User: The target is a transcriptional regulator from Rhodobacter: MAGLTRSNPFKIALNAREAANALSLTLPEFERLVACGSLPRPVFLSPEIPCWRCADIDAALHGTNVEHEEFEP

The starting antibody Fv, numbered sequentially along each chain, is: VH: QVQLVQSGAEVKKPGASVKVSCKASGYTSTLYSMNWVRQATGQGLEWMGGMFSGKGGTGYAQKFQGRVTMTTNTAISTAYMELSSLRSEDTAVYYCVREDGLSSGSDPDDYYVPWGQGTLVTVSS VL: QSVLTQPPSASGTPGQRVTISCSGSSSIINGGFLSWYQQLPGTAPKLLIYSADYRASGVPDRFSGSKSGTSASLAIGGLQSEDEADYYCAADDFISGQPWVFGGGTRLTVL

Predicted structure:
Amino acid sequence: MAGLTRSNPFKIALNAREAANALSLTLPEFERLVACGSLPRPVFLSPEIPCWRCADIDAALHGTNVEHEEFEP
Amino acid sequence: QVQLVQSGAEVKKPGASVKVSCKASGYTSTLYSMNWVRQATGQGLEWMGGMFSGKGGTGYAQKFQGRVTMTTNTAISTAYMELSSLRSEDTAVYYCVREDGLSSGSDPDDYYVPWGQGTLVTVSS
Amino acid sequence: QSVLTQPPSASGTPGQRVTISCSGSSSIINGGFLSWYQQLPGTAPKLLIYSADYRASGVPDRFSGSKSGTSASLAIGGLQSEDEADYYCAADDFISGQPWVFGGGTRLTVL
């Protein structure tokens, strides 16, 4: 939940390293979770600049389902 | 270690369908994708489609839209790929490939991507 | 048509360093989570490099990856006869929505 505060410029989009850091993930862990569909896909500001909206990352966390337990009937 | 074991080789006539299975065993996580990649003799690798455990669902390469169906039976840890309306150019080795979203266990340096042994499908003219 | 372009062949002698290139659009190279696979004759491919420059489990330090601009590279130092194989780069193409695209492959011959 990267803040929009007066001491932090209104950053509403993150690059991959910033997004990983905001989630307390390494960059490869973040990228793998994007690739497998657990985190949102990037939006391209330009062809060479992939980014992630803070709102989309926050929404993915709120929408994450609890893993199904192996022994649940 | 995760192992992927595929069903045996198939010989089919043009116009038929084939369904290849891929059974996973060993330690697995619930955050993964299961992909199907084929390779004609002497040719490169070609992604056909995949099933994504998150909200990604199932996606097929445009070339195979309408001819391919990918499903799972989670009770037996088995994924399936069915290709219909077979042609001679569909003769290839078909691989299942599992890509985990997290490393097995807690060691980030222990990342690998298991591939099945491959299933040869021959479409005879 | 491959969106990732590799030279069809490469060669070297034992002990040399060789590089294999992979060219693509800026979006695929910069945002596609580039990986490299080795395929020994008669076997399934094996992951070597992921996230452009991280080595997969069990891969020797003599394999390394890098990217810049519209290109990525696999470098193999201290070339050995068992390195004779086909090498593929792969990436997600988030623009087209195809989760996995492969380069055409490079056949490496060890002389």

Where do they meet?

Advisor: The site covers a target helix from Pro28 to Cys36, the following loop, and a patch around Phe44 and Pro47. Both antibody chains touch the helix, and the light chain covers the patch. All structures and binding outcomes here are computed predictions, not measurements.

User: Heavy Lys55 grazes target Gly37. Is Lys55 to Asn predicted to make a better binder?

Advisor: No, it is predicted far worse, so the starting antibody remains the working design. No reliable pose emerges, and one faint contact doesn't explain so large a loss.

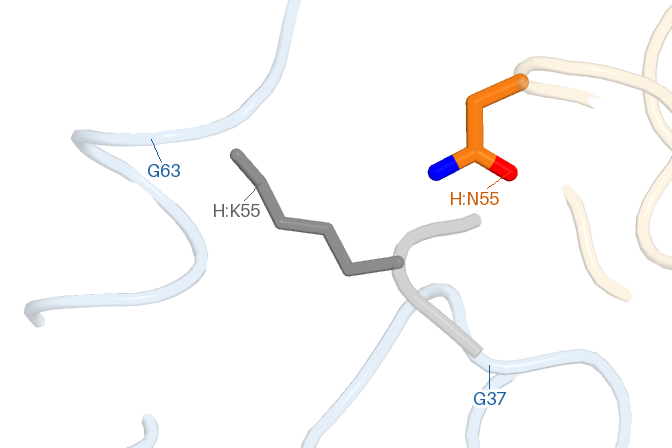
Heavy Lys55 to Asn is overlaid on the earlier pose near target Gly37 and Gly63, with the old side chain gray, the new orange and target residues blue. Throughout, dashed lines are the polar contacts of just the one model drawn; a bond that most other predictions lack is treated as absent in the text.

User: Light Ile95 rests against target Phe44. Would you keep or drop Ile95 to Leu?

Advisor: Either way; predicted binding hardly shifts, so Ile95 stays. Leucine also meets Phe44, suggesting that either hydrophobic shape suits that ring.

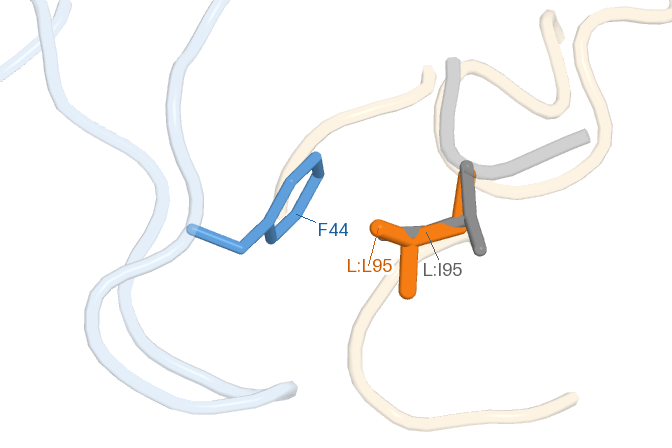
Light Ile95 to Leu is shown with target Phe44.

User: Heavy Leu31 touches target Leu33, while light Pro99 has no steady contact. Label Leu31 to Asn plus Pro99 to Ser as gain, loss or neutral.

Advisor: A predicted gain, and both enter the working design. Asn31 retains the Leu33 contact and hydrogen-bonds to target Ser38, while Ser99 makes no lasting contact. Pairing an amide with that serine plausibly helps, though neither substitution is tested alone.

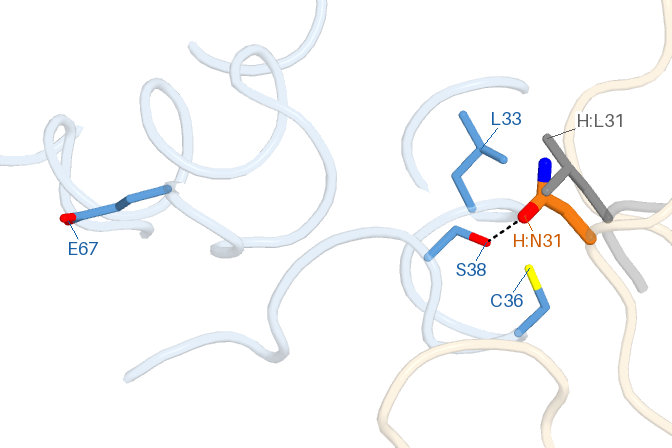
Heavy Leu31 to Asn is shown with target Leu33, Cys36, Ser38 and Glu67.

User: Light Phe94 sits against target Val34, Arg41 and Pro42. What happens to binding with Phe94 to Ser?

Advisor: It is predicted to fall sharply, so Phe94 stays. The candidate cannot be placed with confidence. A small, polar serine probably cannot replace the ring's broad packing between helix and loop.

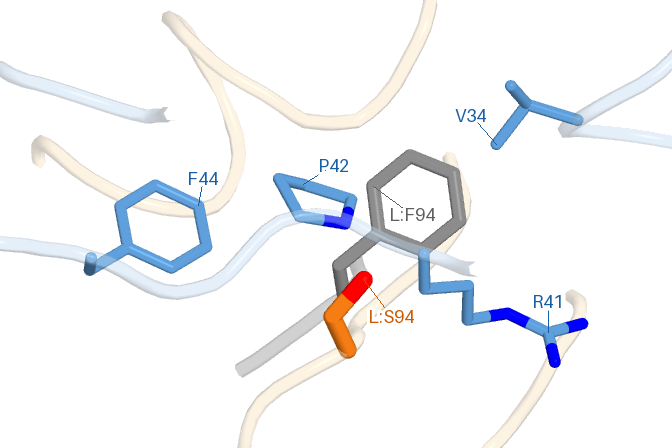
Light Phe94 to Ser is shown with target Val34, Arg41, Pro42 and Phe44.

User: Light Phe33 contacts target Glu31, Val34 and Trp52. True or false: Phe33 to Asn is predicted to bind less tightly than the working design.

Advisor: True, predicted binding is far weaker, and Phe33 stays. There is no dependable pose, but an amide is presumably a poor partner for the nonpolar valine and tryptophan surfaces.

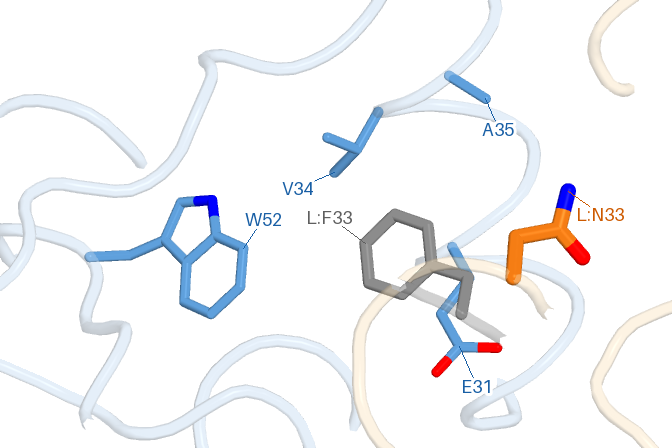
Light Phe33 to Asn is shown with target Glu31, Val34, Ala35 and Trp52.

User: Heavy Gly54 shares a backbone hydrogen bond with target Cys36; heavy Gly105 has no stable contact. Gain, loss or no change from Gly54 to Tyr plus Gly105 to Trp?

Advisor: A predicted loss, so both glycines stay. Tyr54 reaches target Thr64, while Trp105 finds no steady partner. The antibody shifts, losing the backbone bond from heavy Lys55 to target Gly37 and light Asn30's contact with target Glu48. Added bulk may disturb either loop.

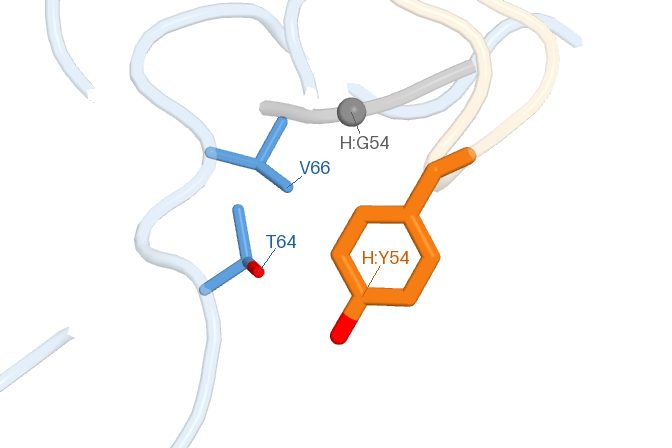
Heavy Gly54 to Tyr is shown with target Thr64 and Val66, the old binder overlaid on the new pose.

User: Heavy Gly56 just brushes target Gly37. Is Gly56 to Arg predicted to bind better?

Advisor: Yes, predicted better, and it joins the working design. Arg56 hydrogen-bonds to the backbone of target Val34 and Ala35 and lies against Gly37 and Arg41. Heavy Ser53 gains a backbone bond to target Cys36 and contacts with Gly37 and Ser38, while heavy Gly54 and Lys55 lose their backbone bonds. Filling the space beside the target loop may improve the fit.

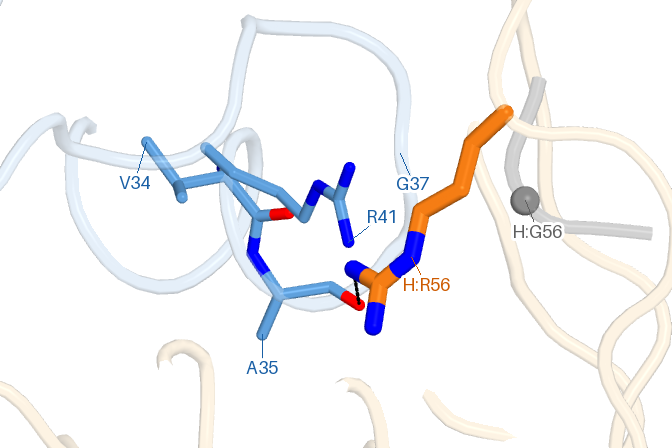
Heavy Gly56 to Arg is shown with target Val34, Ala35, Gly37 and Arg41.

User: Heavy Tyr111 leans on target Arg32, heavy Glu99 grazes target Cys36, and light Asp92 grazes target Ala35. Keep or drop the combination of Tyr111 to Trp, Glu99 to Ile and Asp92 to Ser?

Advisor: Keep all three; predicted binding improves. Trp111 covers target Pro28, Glu31, Arg32 and Ala35 and hydrogen-bonds to Pro28's backbone. Ile99 only skims the helix, and Ser92 has no steady contact.

Heavy Pro108 and Asp109 gain hydrogen bonds to target Arg32 and Thr26, respectively. Heavy Arg56 trades its bond to target Ala35 for one to Leu39, and heavy Asn31 leaves target Leu33. The larger ring may help, but so may removing two negative charges.

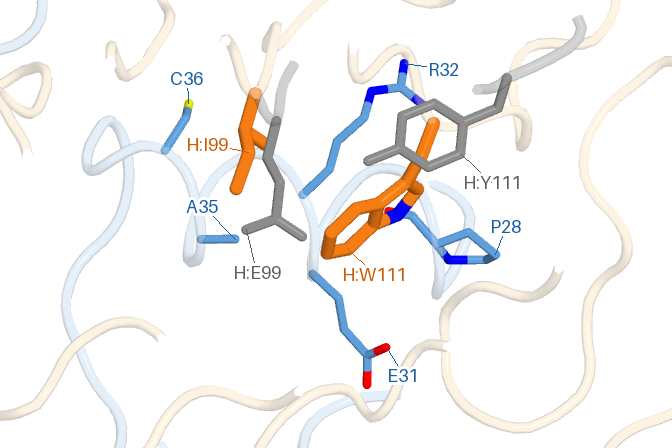
Heavy Tyr111 to Trp and Glu99 to Ile are shown with target Pro28, Glu31, Arg32, Ala35 and Cys36.

User: Heavy Phe52 presses on target Cys36, while heavy Leu102 and Ser103 skim target Arg32. What happens with Phe52 to Ala, Leu102 to Ile and Ser103 to Arg?

Advisor: Predicted binding drops steeply, so none is kept. All three new residues make only glancing contact. The pose moves, heavy Ser53 loses its bond to target Cys36, and heavy Arg56 bonds to target Gly37 instead of Val34. Losing the ring is a plausible but unisolated cause.

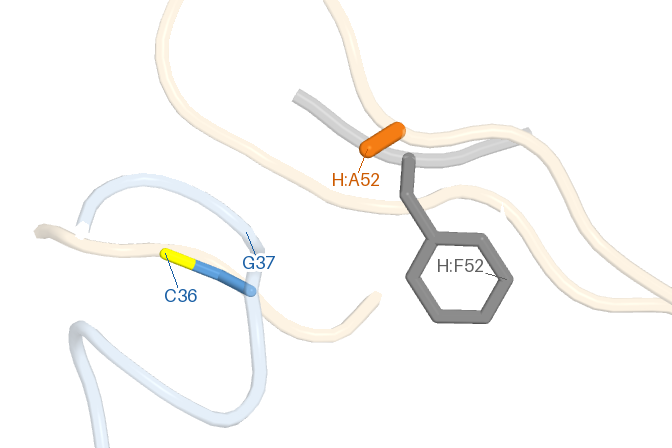
Heavy Phe52 to Ala is shown with target Cys36 and Gly37, the old binder overlaid on the new pose.

User: Heavy Arg98 has no steady contact, and heavy Ile99 brushes target Arg32, Ala35 and Cys36. True or false: Arg98 to His plus Ile99 to Phe weakens predicted binding.

Advisor: True, by a wide margin, so neither is kept. Neither new residue holds a target contact, and the antibody shifts. Heavy Asp100 meets target Arg32 and Cys36, but heavy Pro108 and Asp109 lose their respective bonds to target Arg32 and Thr26. Changing the base of CDR-H3 probably reshapes that loop.

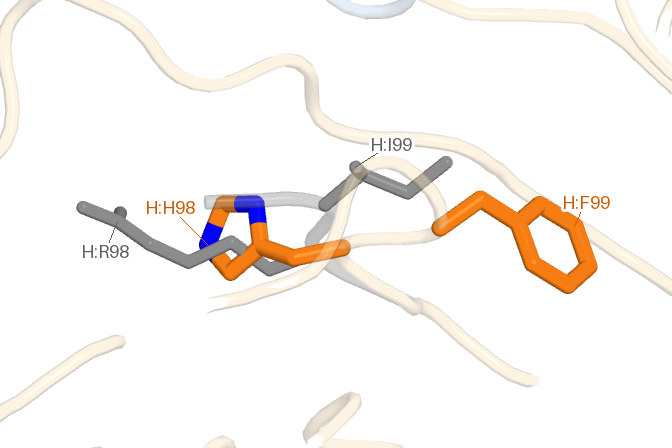
Heavy Arg98 to His and Ile99 to Phe are shown with the old binder overlaid on the new pose and no target residue close enough to draw.

User: Light Ser26 and Ser27 touch target Pro47; Ser27 also bonds to its backbone and touches target Phe44. Gain, loss or no change from Ser26 to Asn plus Ser27 to Asn?

Advisor: Essentially no predicted change, so the serines stay. Asn26 adds a contact with target Glu48, while Asn27 keeps the Phe44 contact and backbone bond. That bond needs no particular side chain, which may explain the tolerance.

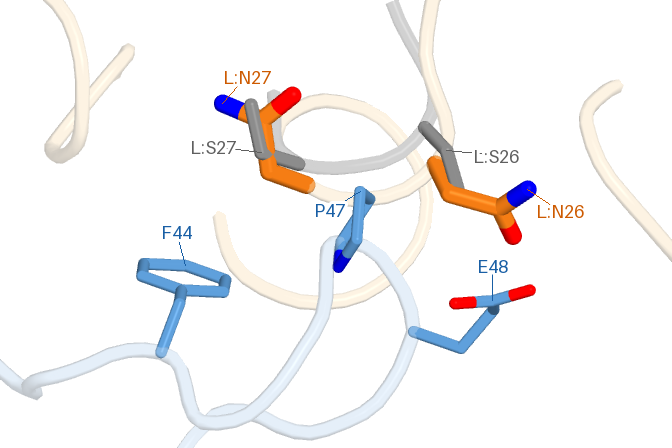
Light Ser26 to Asn and Ser27 to Asn are shown with target Phe44, Pro47 and Glu48.

User: Heavy Leu102 and Ser103 still only graze target Arg32. Is Leu102 to Pro plus Ser103 to Gly predicted to bind better?

Advisor: No, predicted worse, and the working design stands. Pro102 meets target Glu29, Arg32 and Leu33, while Gly103 has no stable contact. Heavy Asp100 gains a backbone bond to target Arg32, but heavy Pro108 loses its own, and heavy Asp109 leaves target Thr26. Altered backbone flexibility may cost more than the new packing returns.

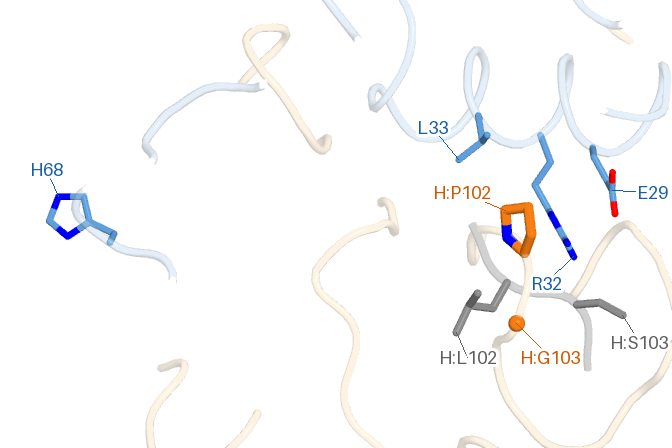
Heavy Leu102 to Pro and Ser103 to Gly are shown with target Glu29, Arg32, Leu33 and His68.

User: Heavy Thr30 now lacks a steady contact, and light Phe33 touches target Glu31, Val34 and Trp52. Keep or drop Thr30 to Asn plus Phe33 to Leu?

Advisor: Drop it; predicted binding suffers. Asn30 finds no regular partner. Leu33 keeps target Glu31 and Val34 but exchanges Trp52 for Ala35. Together with the earlier asparagine result, this suggests the aromatic ring matters, although the heavy substitution could contribute.

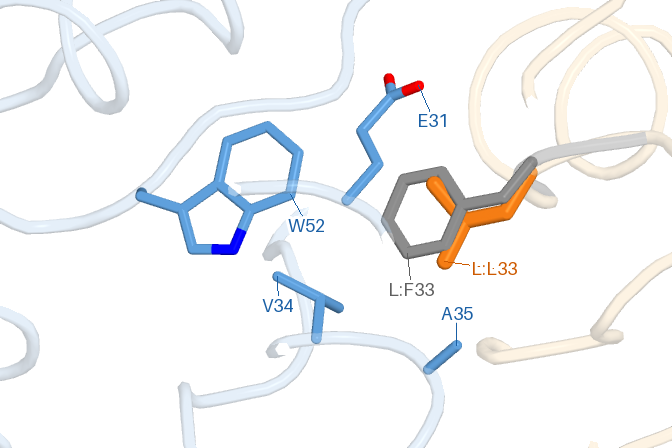
Light Phe33 to Leu is shown with target Glu31, Val34, Ala35 and Trp52.

User: Heavy Arg56 bonds to the backbone of target Val34 and Leu39 and touches Arg41. Heavy Asp109 bonds to target Thr26 and Arg32 and touches Pro28. Label Arg56 to Tyr plus Asp109 to Ser as gain, loss or neutral.

Advisor: A large predicted loss, so neither is kept. Tyr56 contacts target Gly37, Pro40 and Arg41, and both it and light Ser99 hydrogen-bond to that arginine. Ser109 merely grazes target Arg32, and heavy Trp111 loses its bond to target Pro28 and its packing against Glu31 and Ala35. Asp109 may help seat CDR-H3, though the tyrosine could also be responsible.

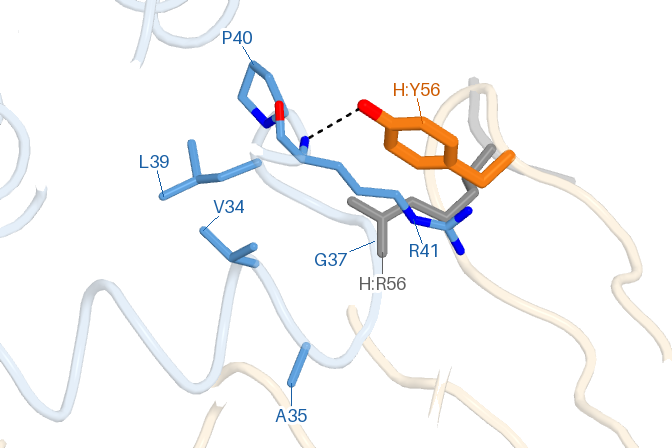
Heavy Arg56 to Tyr is shown with target Val34, Ala35, Gly37, Leu39, Pro40 and Arg41.

User: Heavy Arg56 makes those two backbone bonds while lying against target Arg41, another positive charge. What happens with Arg56 to Leu alone?

Advisor: Predicted binding stays about level, so Arg56 remains. Leu56 still lies against target Arg41, which gains a hydrogen bond from light Ser99. Light Ser26 and Phe94 lose contact with target Pro47 and Val34, respectively. Packing may be what counts here, or relief from charge repulsion may offset the lost bonds.

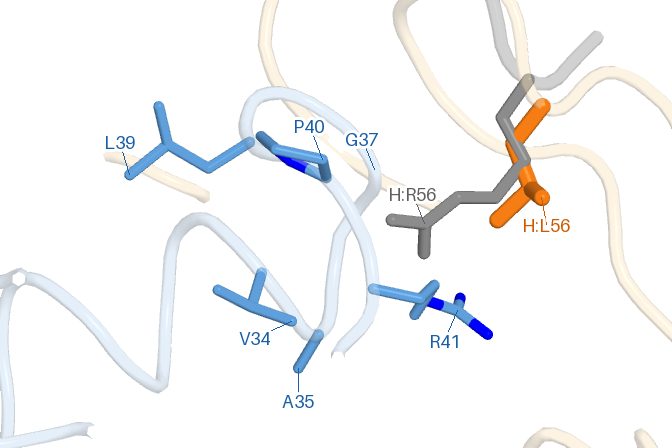
Heavy Arg56 to Leu is shown with target Val34, Ala35, Gly37, Leu39, Pro40 and Arg41.

User: Which design is best overall?

Advisor: The one combining heavy Leu31 to Asn, Gly56 to Arg, Glu99 to Ile and Tyr111 to Trp with light Asp92 to Ser and Pro99 to Ser. It is predicted to bind far better than the start, with a confidently modelled interface.

Its sequence is: VH: QVQLVQSGAEVKKPGASVKVSCKASGYTSTNYSMNWVRQATGQGLEWMGGMFSGKRGTGYAQKFQGRVTMTTNTAISTAYMELSSLRSEDTAVYYCVRIDGLSSGSDPDDWYVPWGQGTLVTVSS VL: QSVLTQPPSASGTPGQRVTISCSGSSSIINGGFLSWYQQLPGTAPKLLIYSADYRASGVPDRFSGSKSGTSASLAIGGLQSEDEADYYCAASDFISGQSWVFGGGTRLTVL

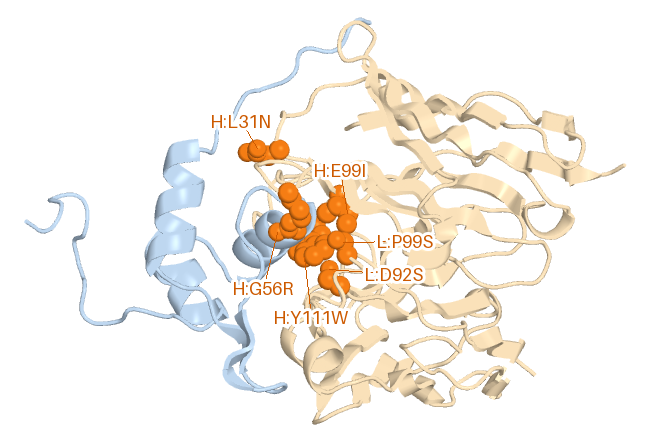
The final complex shows the target in pale blue, the binder in pale orange and side chains that differ from the start as orange spheres.

User: What does this target want from a binder?

Advisor: The predictions favor aromatic rings along its helix and adjoining loop: light Phe33 and Phe94 most clearly, and heavy Phe52 and Trp111 on the evidence of combined substitutions. Heavy position 56 benefits from a side chain reaching target Arg41, whether arginine or leucine. Light position 95 accepts isoleucine or leucine against target Phe44.

Around that packing, they favor hydrogen bonds from heavy Asn31 to target Ser38, heavy Asp109 to target Thr26, and the heavy loop backbones to target Arg32 and Cys36. They argue against shrinking the aromatics, replacing heavy Lys55 with asparagine, or disturbing the heavy loops, even through residues that hardly reach the target.